# Binding a helical face of an Xre/MbcA/ParS-like antitoxin domain

An exposed phenylalanine with acidic neighbors marks this site on the Antitoxin Xre/MbcA/ParS-like toxin-binding domain-containing protein of Candidatus Yanofskybacteria. The binder is a 92-residue helical miniprotein. All structures and binding changes here are computed, not measured in a lab.

Target: MKNKTTYSQLGKTLGLTDEEFFLLNSAITDNYDIDIPDGEREESIGFRCLNDLMAHIKLLCETVDLLKEVFPDEKIARWFKAKNQLFGGRIPLEIAETQEGAQKLKSFANWLAGHNLCS

Starting binder: MFRLLLRILRFLRRREEEEEEEGSEEERRLVYRIYNAIMSVIEEILEKYEDKSDEEIEEKISDFLFEVEMLMKTSGDKKEVIEFLREKLEEL

Each step makes replacements in the parent, the best binder so far.

## The hydrophobic patch and its polar border

Q: The binder's Ile57 rests against the target's Phe47. Will I57V let the binder engage the target more strongly?

A: No, about as strongly in the prediction, so the parent stays. Valine still reaches Phe47, suggesting the extra carbon is dispensable.

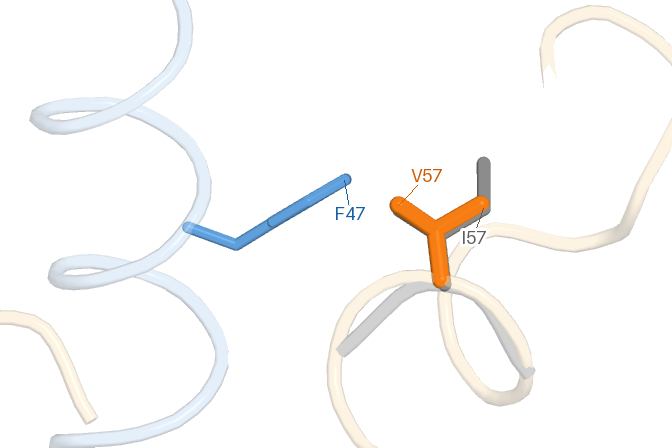
I57V beside Phe47, with the old side chain gray, the new one orange and target residues blue. Each close-up shows one of several predicted models, with close polar atoms joined by dashes; the discussion ignores those that don't recur across predictions.

Q: The binder's Met39 touches the target's Tyr7 and Leu53. Would M39Y hurt how it sticks?

A: No, the model shows no real effect, and methionine stays. Tyrosine keeps those partners, reaches the target's Met54 and Ile57, and hydrogen-bonds to Thr29. Small losses nearby may offset these additions.

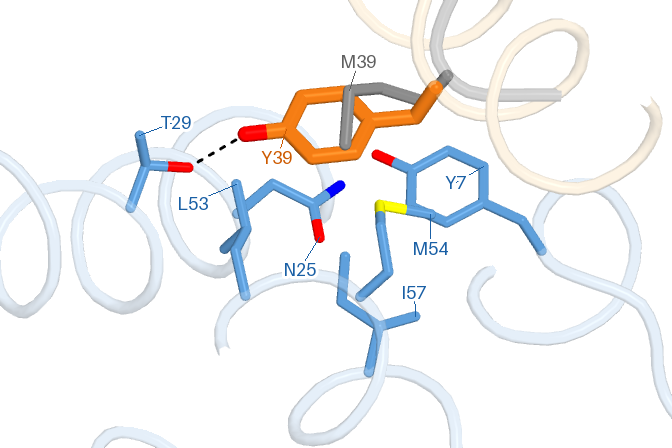
M39Y among the target's Tyr7, Thr29, Leu53, Met54 and Ile57.

Q: The binder's Glu43 meets the target's Thr6, Tyr7 and Met54, hydrogen-bonding to Tyr7's backbone. What does E43D do to affinity?

A: Nothing meaningful is predicted, and the parent is unchanged. Aspartate keeps the hydrogen bond and trades Thr6 for a salt bridge with the target's Lys58, apparently an even exchange.

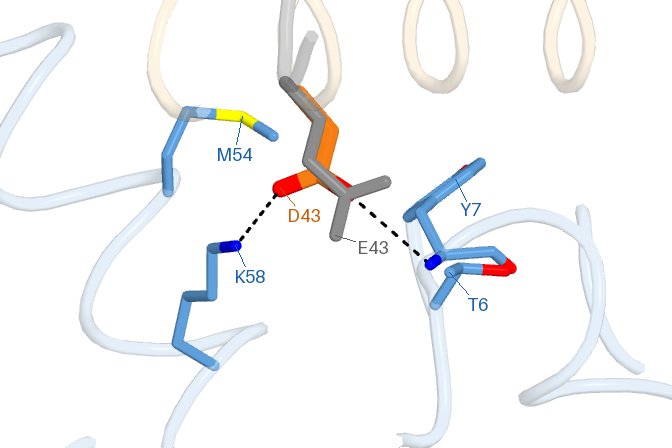
E43D with the target's Thr6, Tyr7, Met54 and Lys58.

Q: The binder's Arg13 lies against the target's Phe22 and Ser26 and forms a salt bridge with Asp30. Is R13Q affinity-enhancing, affinity-reducing or affinity-neutral?

A: Affinity-neutral, as modelled, so arginine remains. Glutamine loses the salt bridge but hydrogen-bonds to Ser26, so a polar group may suffice here.

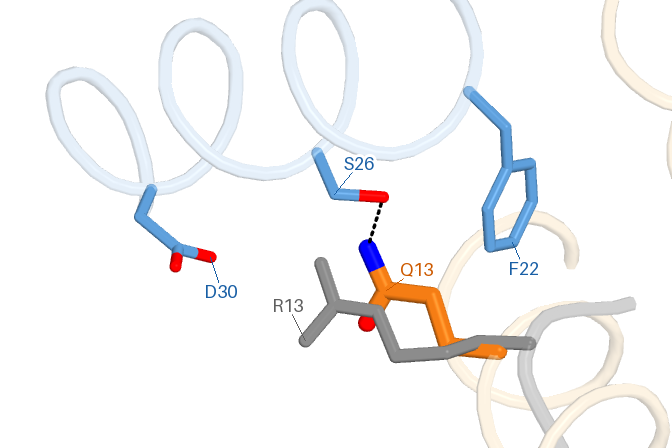
R13Q near the target's Phe22, Ser26 and Asp30.

## Around the target's Phe22

Q: The binder's Tyr32 sits against the target's Asp18, Glu19 and Phe22. Will Y32H make it engage more strongly?

A: Yes, stronger binding is predicted, and this becomes the parent. Histidine touches the same residues, while the binder's Arg3 and Arg10 gain salt bridges to the target's Asp38 and Asp35. The smaller ring may let the binder settle better against this acidic surface.

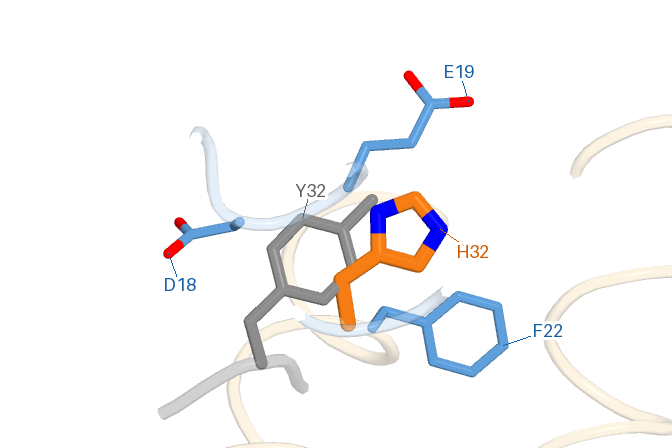
Y32H against the target's Asp18, Glu19 and Phe22.

Q: The binder's Tyr35 contacts the target's Phe22, Asn25 and Ser26 and hydrogen-bonds to Thr29. Would Y35H hurt binding?

A: Yes, it is predicted to hurt, and is dropped. Histidine retains only Phe22, probably because it lacks tyrosine's reach along the target helix.

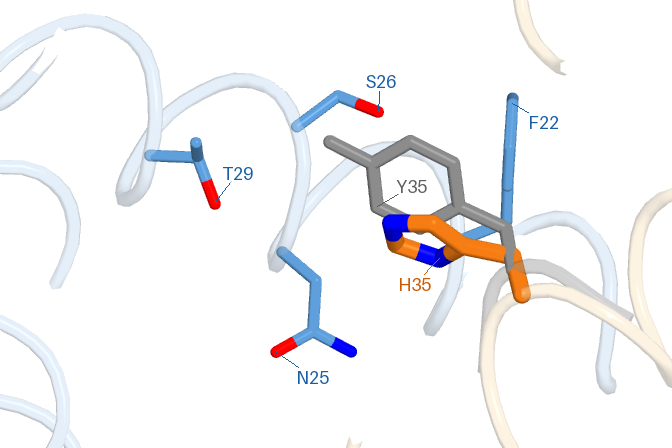
Y35H with the target's Phe22, Asn25, Ser26 and Thr29.

Q: The binder's Arg13 now bonds with the target's Ser26, Thr29 and Asp30, while its Arg33 touches Asp18 and its Glu47 pairs with Lys4. What do R13L, R33L and E47Q together do to affinity?

A: They lower predicted affinity sharply, and the parent stands. Leu13 touches only Phe22, Leu33 still meets Asp18, and Gln47 has no lasting partner. Lost hydrogen bonds and salt bridges are a plausible cause, but no single replacement can be blamed.

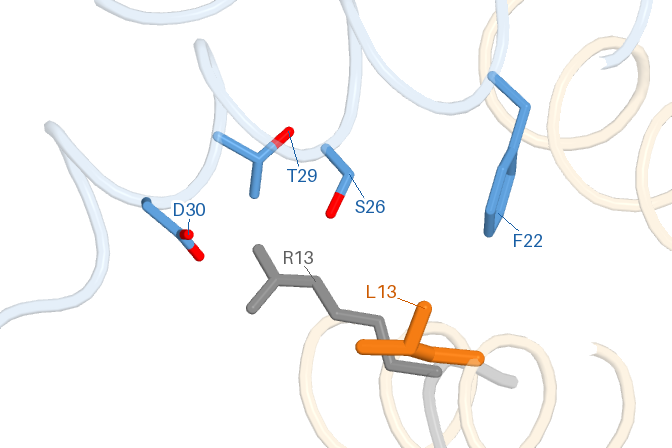
R13L near the target's Phe22, Ser26, Thr29 and Asp30.

## The binder's N-terminus and first loop

Q: The binder's Phe2 nestles among the target's Tyr32, Gly46, Cys49 and Leu50. Does F2Y count as affinity-enhancing, affinity-reducing or affinity-neutral?

A: Affinity-enhancing in the model, and it carries forward. Tyrosine keeps Gly46, Cys49 and Leu50, adds Ile36, and hydrogen-bonds to the backbone of the target's Tyr32. Its hydroxyl likely satisfies a polar group at the edge of a greasy pocket.

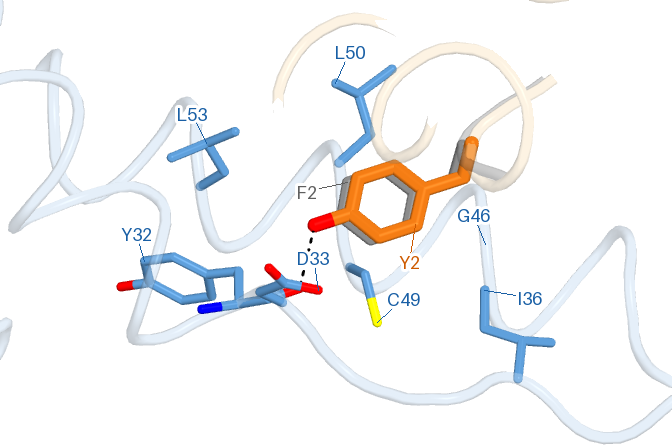
F2Y among the target's Tyr32, Ile36, Gly46, Cys49 and Leu50.

Q: The binder's Ser24, in a loop, has no consistent target contact. Will S24N strengthen engagement?

A: No, computed binding is about the same, so serine stays. Asparagine finds no partner either, which probably explains why.

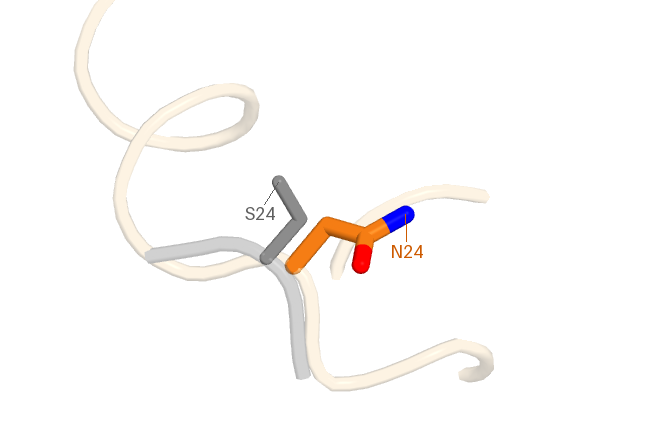
S24N, with no target residue close enough to draw.

Q: The binder's Tyr2 fills its pocket, its Met39 touches the target's Tyr7, Asn25, Thr29 and Leu53, and its Asp54 meets Phe47. Would Y2L, M39Q and D54W together hurt binding?

A: Yes, they are predicted to hurt badly, and are discarded. The model cannot place this variant reliably, so contacts offer no explanation and each replacement's share is unknown.

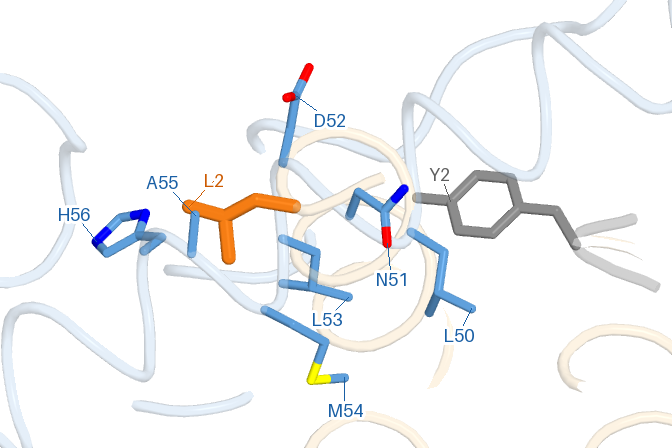
Y2L laid onto the parent's pose, near the target's Leu50, Leu53 and Met54.

Q: The binder's Tyr2 combines pocket contacts with its bond to the target's Tyr32 backbone. What does Y2R alone do to affinity?

A: It greatly lowers the expected affinity, so tyrosine stays. Arginine bonds to the target's Ile34 backbone and keeps Gly46 and Cys49, but loses Ile36 and Leu50. A flexible, charged chain is probably a poor substitute for a ring in this pocket.

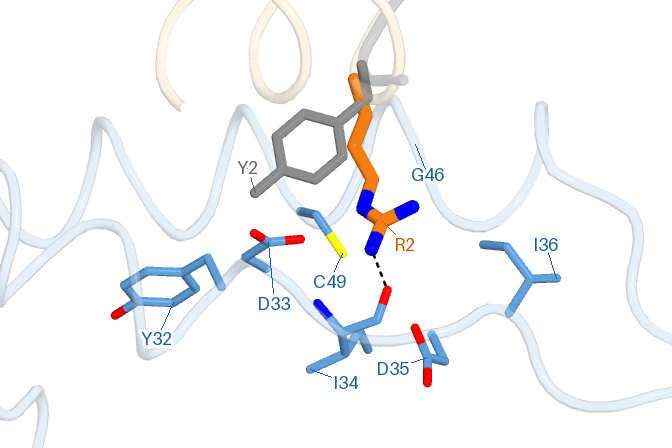
Y2R with the target's Tyr32, Ile34, Ile36, Gly46 and Cys49.

## Along the target's Tyr7 and Met54

Q: In this parent, the binder's Glu43 leans on the target's Tyr7 and Met54. Is E43Q affinity-enhancing, affinity-reducing or affinity-neutral?

A: Affinity-neutral by prediction, and the parent is kept. Glutamine touches Tyr7 and hydrogen-bonds to its backbone, suggesting that a negative charge is optional here.

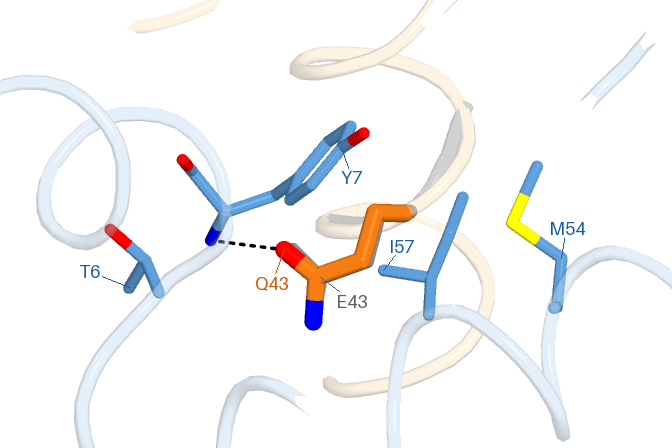
E43Q near the target's Thr6, Tyr7, Met54 and Ile57.

Q: The binder's Met39 spans the target's Tyr7, Asn25, Thr29 and Leu53. Will M39I let it engage more strongly?

A: Yes, the model favors it, making it the parent. Isoleucine touches only Tyr7 and Thr29, while the binder's Arg10 gains a hydrogen bond to the target's Ile34 backbone. Since tyrosine's wider reach brought no gain, compact fit may matter more than coverage.

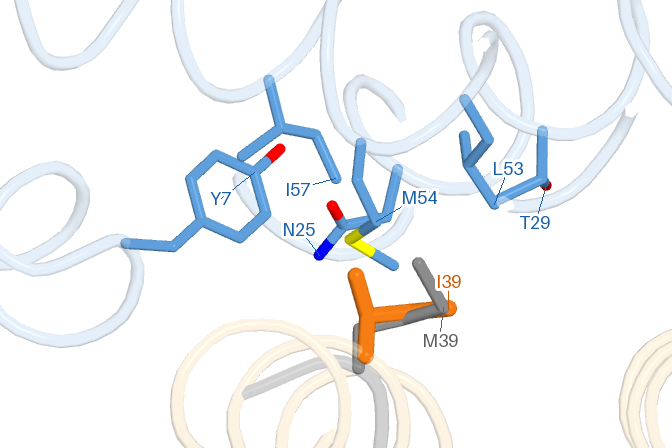
M39I among the target's Tyr7, Asn25, Thr29 and Leu53.

Q: The binder's Ser40 grazes the target's Tyr7, Ser8 and Phe21, its Leu46 contacts Leu50 and Met54, and its Ile61 just brushes Leu50. Would S40V, L46F and I61V together hurt binding?

A: No, they are predicted to help, and all carry forward. Val40 settles against Ser8 and Phe21, Phe46 keeps leucine's partners, and Val61 meets Leu50. The binder's Glu50 also gains a salt bridge to the target's Lys4. Snugger nonpolar contact may explain the gain, which belongs to the set.

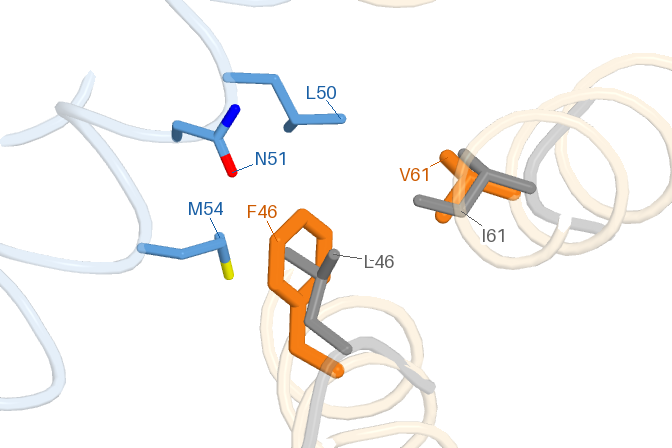
L46F and I61V beside the target's Leu50, Asn51 and Met54.

Q: The binder's Phe46 covers the target's Leu50 and Met54. What does F46M do to affinity?

A: Predicted affinity holds steady, and phenylalanine remains. Methionine keeps both partners and adds the target's Phe47, though the salt bridge from the binder's Glu50 disappears. A ring seems unnecessary here.

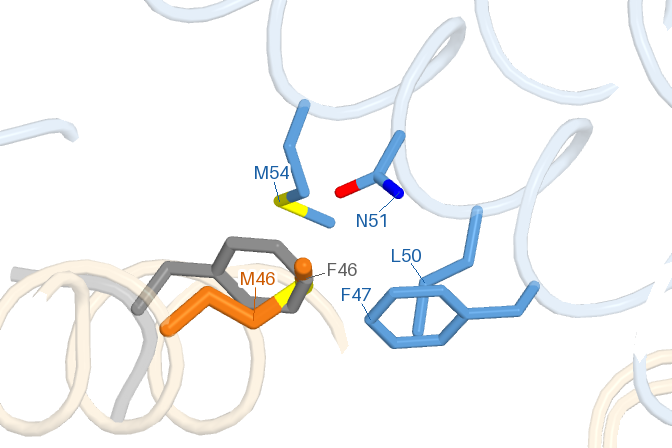
F46M with the target's Phe47, Leu50 and Met54.

Q: The binder's Tyr2 occupies its pocket, its Glu43 bonds to the target's Tyr7 backbone, and its Glu47 pairs with Lys4. Are Y2I, E43K and E47I together affinity-enhancing, affinity-reducing or affinity-neutral?

A: Strongly affinity-reducing in the prediction, so the parent stands. No trustworthy bound arrangement emerges, leaving the cause unresolved. Losing the ring at position 2 may contribute.

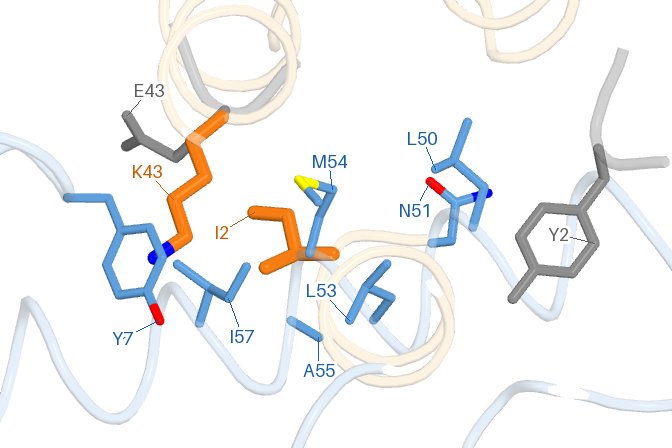
Y2I and E43K laid onto the parent's pose, near the target's Tyr7, Leu50 and Met54.

## What this target wants from a binder

The best design carries F2Y, Y32H, M39I, S40V, L46F and I61V. It is predicted to bind far better than the start, with a confidently modelled interface.

Final binder: MYRLLLRILRFLRRREEEEEEEGSEEERRLVHRIYNAIIVVIEEIFEKYEDKSDEEIEEKVSDFLFEVEMLMKTSGDKKEVIEFLREKLEEL

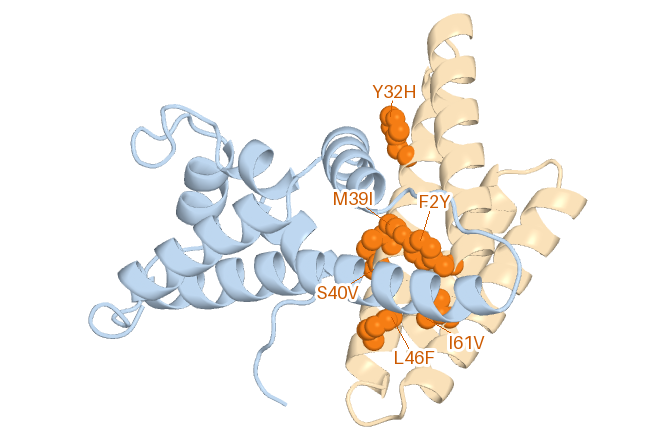
The final complex, with the target pale blue, the binder pale orange and side chains that differ from the start as orange spheres.

The predictions favor an aromatic ring at binder position 2, preferably tyrosine, filling the pocket by the target's Cys49 and Leu50. Beside the target's Phe22, they favor histidine at binder position 32 and tyrosine at 35. Compact isoleucine suits position 39, against the target's Tyr7 and Thr29. Nonpolar side chains at 40, 46 and 61, favored as a set, cover the target's Phe21, Leu50 and Met54.

Around this core, the binder's Arg3, Arg10 and Arg13 meet the target's acidic stretch from Asp33 to Glu42, while its Glu47 and Glu50 pair with Lys4. Binder positions 24, 43 and 57 tolerate conservative changes. The predictions argue against arginine at position 2, histidine at 35, and stripping several charged residues from the rim at once.